The target is an alpha/beta fold hydrolase from an Anaerolineae bacterium.

Target sequence: MTEQDKEVDTNPPREYHGRMEDNHSQFDTIDLAYAEAGAGEPLVFIHGLGGSRADWELQVPSLAPPYRVITPDLRGHGLSPKPAGPYRIELFAADVAMLLRRIVARPAHVVGLSLGGAVAQQLALDAPDLVRSLVLVNTAARFMSAGWRKRLMGVRRFAATYLGGMQAVAEDVAQQLFPRLEQAALRSEAVQRLTANDPRTYRDSLMAVARFDSTDRLSSIACPTLVISGDQDYAVPMAAKRHLAEQIPNSKLVVIPHSGHATPADQPEAFNEALLTFLREAS

Starting binder sequence: NPYFDKLKYYLPPEDLEFMSAAYDDVEADPEGAKELKKLKKILSFLIKVFEAMAAAGLDTDKD

Predicted starting complex, target first:
């Protein structure tokens, strides 16, 4: 762990110091690590809890070159800095906004899965000028509305990160993402990727997800929106995804058969086709 | 709560608050309360680990 890499400050020259004194940044944003491919309209993919830009490996070839595909690692994940908490979804969204203002000249199509879906919602609320269209994958306006079972699973997972790092948590999460026998290779890869997470920033990110609630703000999301649900996603109930599509004015819901929480990985062809159809309509 | 009364000496306040609030929400539901057995074992074991580390002088963090 390198403390020297906790953030990269890309602040412009100091000529605007004084004007921000009363409104000194609500967020200490960082420079996110990211990859990009292709050209054209910007298309940003935002990964879920414990993920990274690598989670989109089955999307990038299909979406680039029609789009300029941008895949960041969120704060505390992948190759991005891992500063101390607390984390909030607003903070993740501010990091993505800063990245986009620096590297794109036009509003982007924004795709977010789970945690990344909360970040995408918040980005559309805080910086609508950056968001051409929104794609919300296996996500919700509020994750902790599911009652005691989800709360118990979350707190057990949270506590377990203190006892043995990420290995046991990674095995449990990977089993839930890819439960079928024929998914063994996907499950094994997920264990490897999840185990690489820092337990502290994983906990900080889990708390950010648990505290997120956009239910009273969904009607303010004005851009064209697609909600994508795996029909076997037991981590985020179908009712929560229907709620998004019911409350976001310019939206529709697509359900992907035979797909769990990690739809981009377990049904990549159906996912990529639904996404491309929507993006062509929204362009 | 006997688990978090002990854990407050070892955990950051925000982590403690998160776990305590979630525990209370689960316990408040009659069906949820029946399912706390495994979590209680995890919390008890965690307390023992922290206490053993403190007794051995391995945890000098004065949070």
């Amino acid at each position: 762990m390198t403390e020297q890499d906790k953030e990269v400050d890309t602040n412009p020259p100091r000529e605007y110091h004084g004007r921000m004194e009363d409104n000194h940044s609500q967020f200490d944003t960082i420079d996110l690590a990211y990859a990009e491919a292709g050209a054209g309209e910007p298309l940003v993919f935002i990964h879920g809890l414990g993920g990274s830009r690598a989670d989109w490996e089955l999307q990038v070839p299909s979406l680039a070159p029609p789009y300029r595909v941008i895949t960041p690692d969120l704060r505390g994940h992948g190759l991005s800095p891992k500063p101390a908490g607390p984390y909030r979804i607003e903070l993740f969204a501010a990091d993505v906004a800063m990245l986009l203002r620096r590297i794109v000249a036009r509003p982007a199509h924004v795709v977010g899965l789970s945690l990344g879906g909360a970040v995408a919602q918040q980005l559309a609320l805080d910086a609508p000028d950056l968001v051409r269209s929104l794609v919300l994958v296996n996500t919700a306006a509020r994750f902790m509305s599911a009652g005691w079972r989800k709360r118990l699973m979350g707190v057990r997972r949270f506590a377990a990160t203190y006892l043995g790092g990420m290995q046991a948590v990674a095995e449990d999460v990977a089993q839930q993402l890819f439960p079928r026998l024929e998914q063994a290779a996907l499950r094994s890869e997920a264990v490897q990727r999840l185990t690489a997470n820092d337990p502290r920033t994983y906990r900080d990110s889990l708390m950010a997800v648990a505290r997120f609630d956009s239910t009273d703000r969904l009607s303010s999301i004005a851009c064209p929106t697609l909600v994508i649900s795996g029909d076997q996603d037991y981590a985020v109930p179908m009712a929560a995804k229907r709620h998004l599509a019911e409350q976001i004015p310019n939206s529709k819901l697509v359900v992907i058969p035979h797909s769990g929480h990690a739809t981009p990985a377990d049904q990549p062809e159906a996912f990529n086709e639904a996404l491309l159809t929507f993006l062509r309509e929204a362009s | 709560n006997p688990y978090f009364d002990k854990l407050k000496y070892y955990l950051p306040p925000e982590d403690l608050e998160f776990m305590s609030a979630a525990y209370d929400d689960v316990e408040a539901d009659p069906e949820g309360a029946k399912e706390l057995k495994k979590l209680k074992k995890i919390l008890s074991f965690l307390i023992k680990v922290f206490e053993a580390m403190a007794a051995a002088g391995l945890d000098t963090d004065k949070d």

All structures and binding outcomes here are computed, so experiments might show something different.

## Variant 1: F50->Y

Problem: How does the binder's F50->Y variant compare with the starting design on predicted binding?

Solution: Far ahead, and it becomes the incumbent, the design to beat. Position 50, in helix 3, only grazes target Y162 with either ring, and binder L39 loses contact with target R156. Tyrosine adds a hydroxyl, but the contacts do not explain so large a gain.

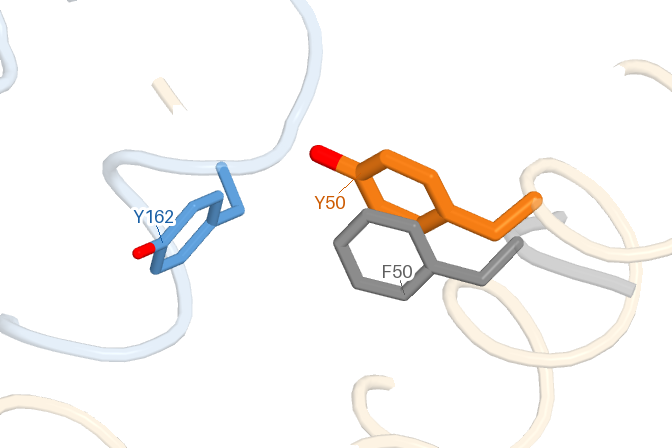
F50->Y beside target Y162, with the old side chain gray, the new one orange and target residues blue. Dashes in these pictures mark polar contacts in a single prediction; the text goes by what most predictions agree on, which may be fewer bonds.

## Variant 2: I42->W/L46->Y

Problem: What happens to predicted affinity with I42->W/L46->Y?

Solution: It falls sharply, so the incumbent stays. In helix 3, I42 rests against target A159 and L163, and L46 against target Y162. The variant has no reliable modelled placement. Two bulky aromatics may overfill a patch that suits smaller aliphatic side chains.

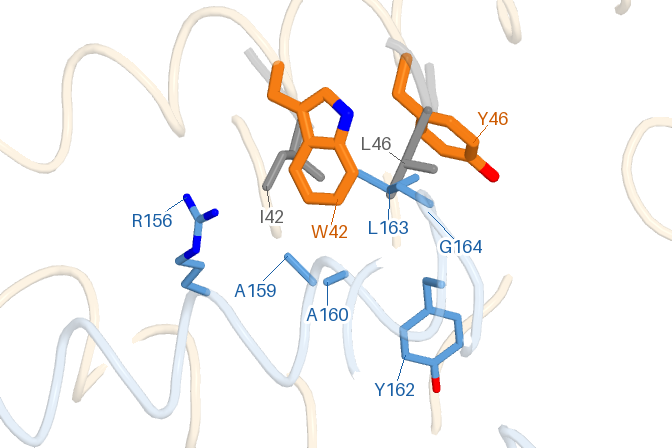
I42->W/L46->Y near target A159, Y162 and L163.

## Variant 3: F18->Y/E35->D/L36->M

Problem: Is F18->Y/E35->D/L36->M predicted to enhance affinity, reduce it or leave it alone?

Solution: To reduce it greatly, and nothing is kept. F18, in helix 2, sits among the target's nonpolar F158, L206, M207 and A210. In helix 3, E35 meets target W148 and L36 brushes target L152. With no dependable new structure, a buried hydroxyl and a shortened acid are only possible causes.

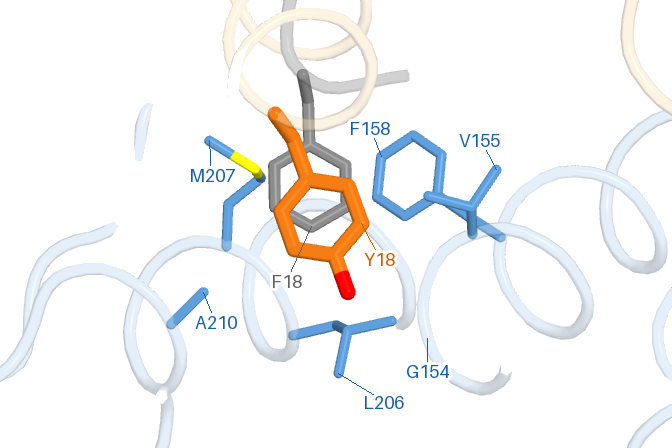
F18->Y among target F158, L206, M207 and A210.

## Variant 4: F18->A/D29->N/I42->V

Problem: How does F18->A/D29->N/I42->V stack up against the incumbent on predicted binding?

Solution: Far behind, and it is dropped. F18 and I42 both give up nonpolar bulk, while loop residue D29, which hydrogen-bonds to target W148, loses its charge. The new arrangement is uncertain, though removing the F18 ring plausibly leaves a gap.

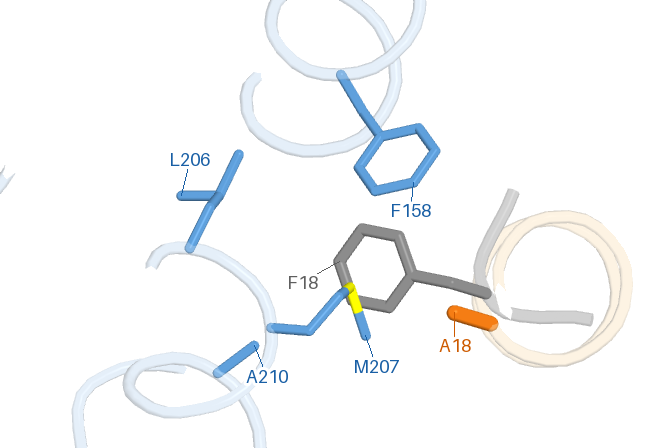
F18->A facing target F158, L206, M207 and A210.

## Variant 5: K38->E/D63->N

Problem: How does predicted affinity respond to K38->E/D63->N?

Solution: It rises, and both replacements join Y50 in the incumbent. In helix 3, K38 holds a positive charge beside target R156, whereas E38 forms a salt bridge with it. Terminal D63 pairs with target R203 but lies near the target's negative D198; N63 instead skims target A84, G85 and R200.

The binder also shifts: its E14 gains a salt bridge with target R88, its L11 moves from target Y162 to F158, and its D15 loses a hydrogen bond to target Y162. Relieving repulsion probably helps, but neither replacement is tested alone.

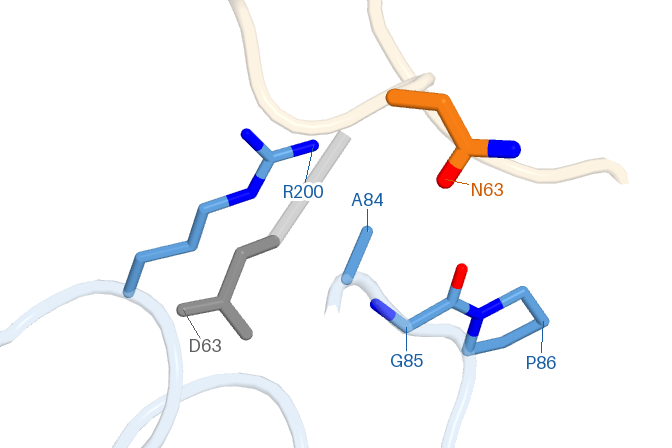
D63->N near target A84, G85 and R200, with the old binder overlaid on the new pose.

## Variant 6: E14->T/E38->Y/D61->Y

Problem: Is E14->T/E38->Y/D61->Y expected to be affinity-enhancing, affinity-reducing or affinity-neutral?

Solution: Affinity-reducing in the prediction, so the acids stay. Binder E14 (helix 2), E38 and D61 (loop) lose their salt bridges to target R88, R156 and R203, respectively. T14 still touches target R211, Y38 hydrogen-bonds to target R156, and Y61 finds no lasting partner. Neutral side chains seem poor substitutes opposite these arginines.

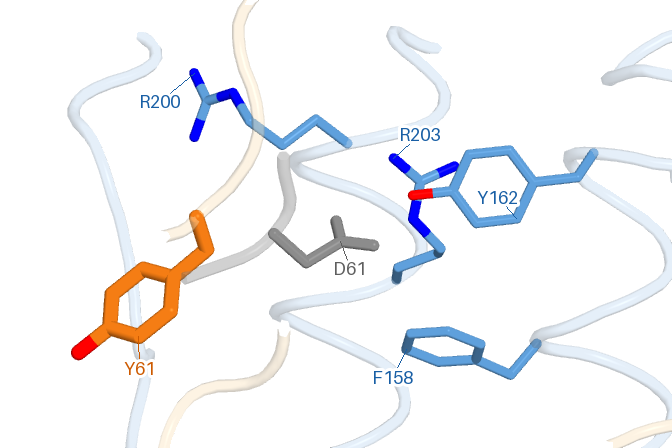
D61->Y near target Y162, R200 and R203.

## Variant 7: D25->T/D29->P/L39->F

Problem: Where does D25->T/D29->P/L39->F stand against the incumbent on modelled binding?

Solution: Far behind, and it is set aside. D25, in helix 2, and D29 both touch target W148, with D25 also bridging to target R151. L39, in helix 3, meets target L152. No trustworthy complex emerges, but threonine cannot form that salt bridge, and proline's side chain cannot supply D29's hydrogen bond.

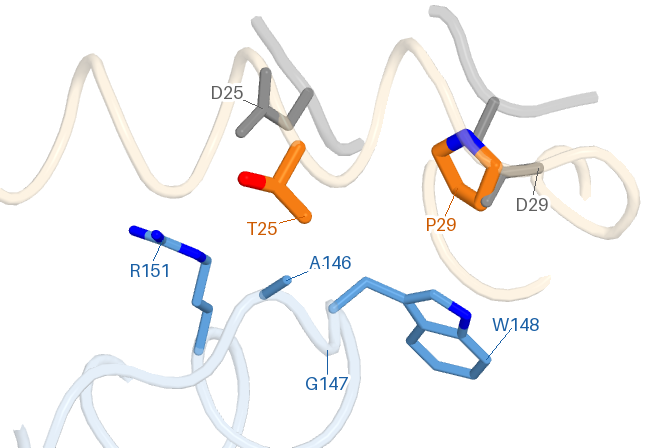
D25->T/D29->P beside target W148 and R151.

## Variant 8: L11->A/A22->R/T60->K

Problem: What does L11->A/A22->R/T60->K do to predicted affinity?

Solution: It drops steeply, and the incumbent holds. In the binder's loops, L11 touches target F158 and T60 shares a backbone hydrogen bond with target R200. A22, in helix 2, lies against target R151. The variant's placement is unresolved; positive charges beside target arginines may be repelled.

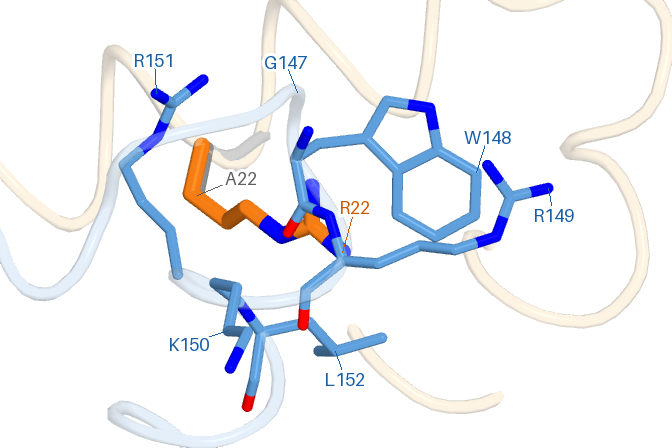
A22->R near target R151 and L152, with the variant overlaid on the earlier pose.

## Variant 9: V26->I

Problem: Does V26->I count as enhancing, reducing or neutral for computed affinity?

Solution: About neutral, so V26 stays. This helix 2 valine contacts target W148, and isoleucine's extra carbon extends the contact to target L152 without evident benefit.

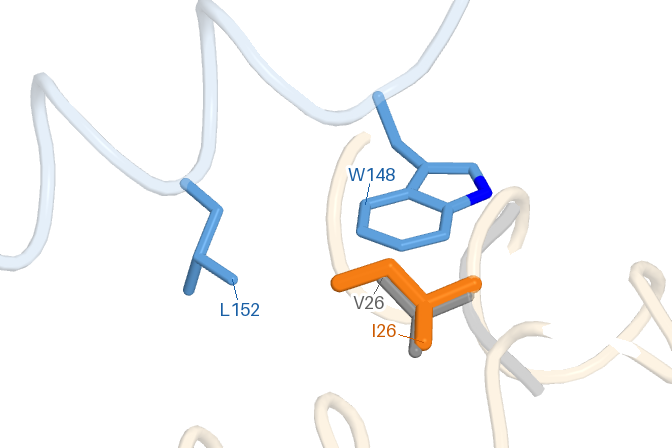
V26->I against target W148 and L152.

## Variant 10: A21->D/D25->Y

Problem: How does A21->D/D25->Y fare against the incumbent on predicted binding?

Solution: It lands far behind and is discarded. In helix 2, A21 lies at the edge of target R151, and D25 pairs with that arginine's charge. The variant cannot be placed with confidence. An acid at 21 apparently does not make up for losing the one at 25, and may itself be harmful.

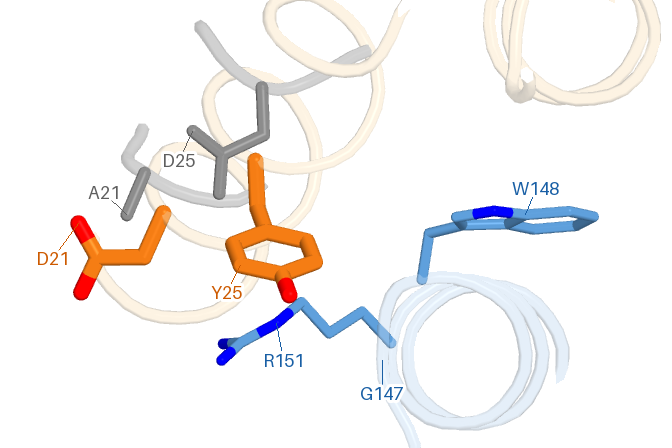
A21->D/D25->Y near target W148 and R151.

## Variant 11: F18->Y/E38->K

Problem: What becomes of predicted affinity with F18->Y/E38->K?

Solution: It falls, and neither replacement is kept. F18 touches target M144, R151, M207 and A210, while Y18 meets target F158, L206 and M207. K38 turns the salt bridge with target R156 back into a meeting of like charges. The binder shifts, parting its E14 from target R88. The charge reversal is a likely contributor, though tyrosine may share the blame.

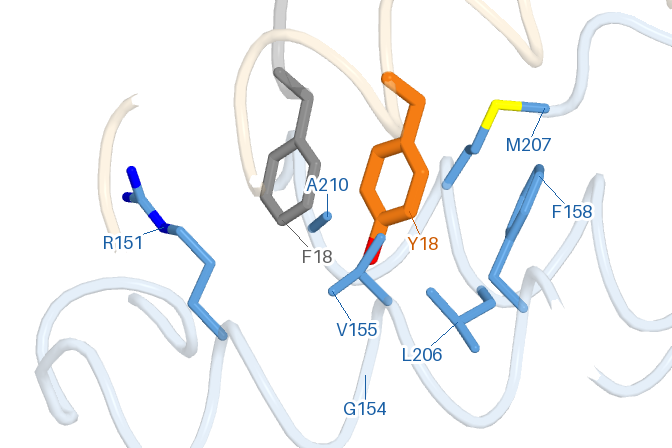
F18->Y among target R151, F158, L206 and M207.

## Variant 12: F45->L

Problem: Is F45->L predicted to raise affinity, lower it or make no difference?

Solution: To lower it greatly, so F45 remains. Its ring, on helix 3, spans target Y162 and L163, whereas leucine reaches only L163. Binder E14 also loses target R88 and R211, while binder L11 and D15 return to target Y162. The ring may help hold the whole binder in position.

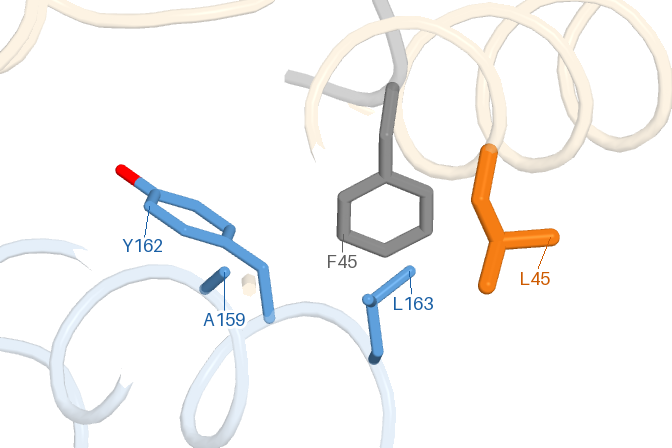
F45->L beside target Y162 and L163.

## Variant 13: V26->L

Problem: How does V26->L measure up to the incumbent on predicted binding?

Solution: Roughly level, and the incumbent is unchanged. Leucine leans on target W148 as valine does. Together with the isoleucine result, this suggests that position 26 tolerates several aliphatic shapes.

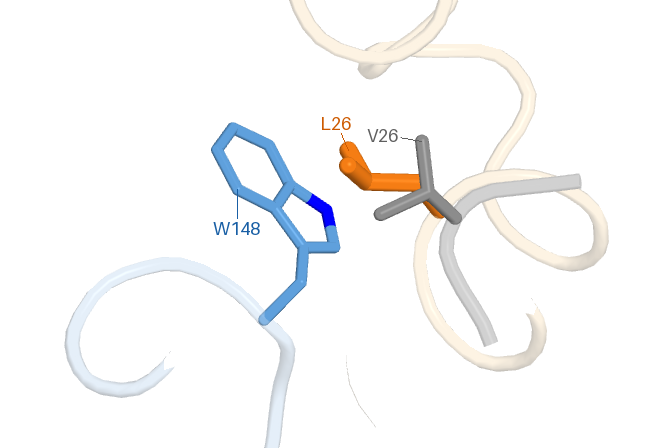
V26->L against target W148.

## Variant 14: A22->D

Problem: How does A22->D affect predicted affinity?

Solution: It plunges, and alanine stays. A22 touches target R151, so an acid might look attractive, yet no convincing complex results. Perhaps this spot is too enclosed for a charged group, which must shed water to fit. That would also agree with the variant containing R22.

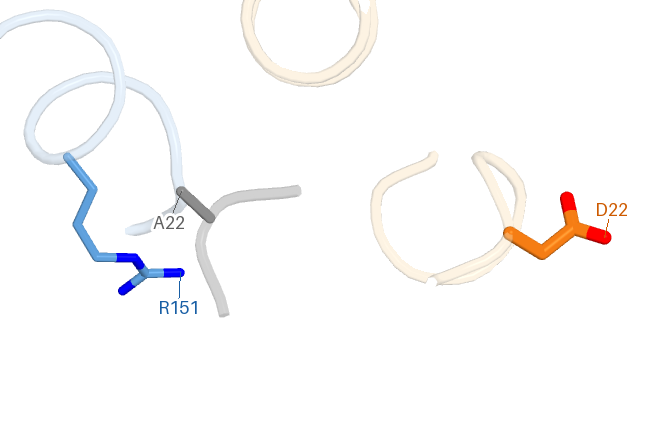
A22->D beside target R151, with the variant overlaid on the earlier pose.

## Variant 15: A22->V/V26->I/D59->P

Problem: Is A22->V/V26->I/D59->P enhancing, reducing or neutral for predicted affinity?

Solution: Enhancing, and all three are kept. V22 retains target R151, I26 retains target W148, and both reach target L152. Loop position 59 only grazes target R200 before and after, while binder N63 gains a hydrogen bond to the backbone of target G85. Since V26->I alone is about neutral, the gain probably involves V22, P59 or the combination.

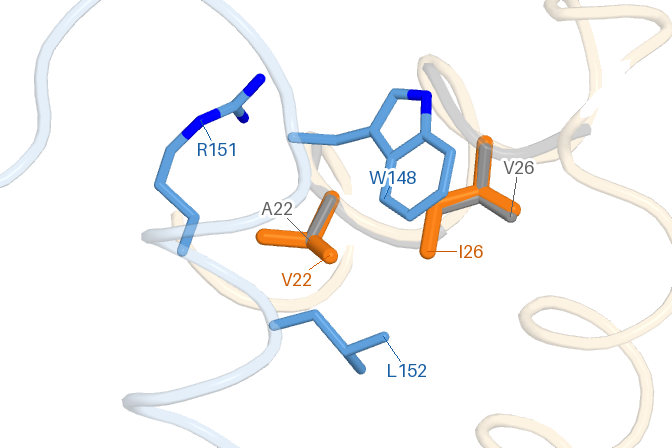
A22->V/V26->I against target W148, R151 and L152.

## What this target wants

The best design overall carries A22->V/V26->I/K38->E/F50->Y/D59->P/D63->N and is predicted to bind far better than the start.

Final binder sequence: NPYFDKLKYYLPPEDLEFMSAVYDDIEADPEGAKELKELKKILSFLIKVYEAMAAAGLPTDKN

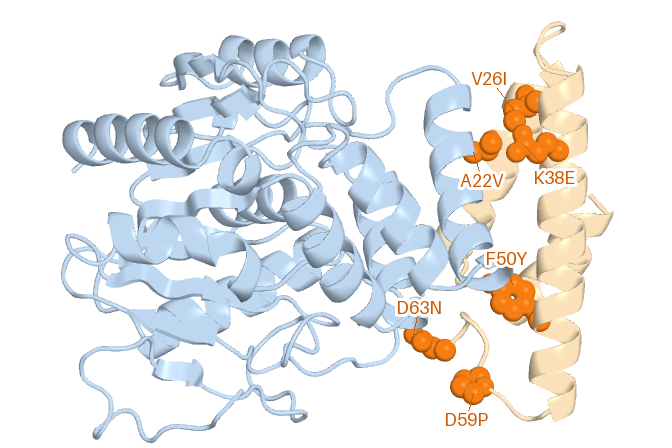
The final complex, with the target pale blue, the binder pale orange and side chains that differ from the start as orange spheres.

The predictions favor nonpolar contacts from two binder helices. Helix 2 offers F18 to target M207 and A210, and modest aliphatic side chains at 22 and 26 to target W148, R151 and L152. Helix 3 gathers F45, L46 and Y50 around target Y162. Single replacements give the clearest support to phenylalanine at 45 and tyrosine at 50.

They also favor acids at binder positions 14, 25, 38 and 61, opposite target R88, R151, R156 and R203, and a hydrogen bond from binder D29 to target W148, although this evidence comes from combined replacements.

They disfavor aspartate at 22 and leucine at 45. Less certainly, they argue against replacing F18, putting large aromatics at 42 and 46, or facing the target's arginines with positive charge.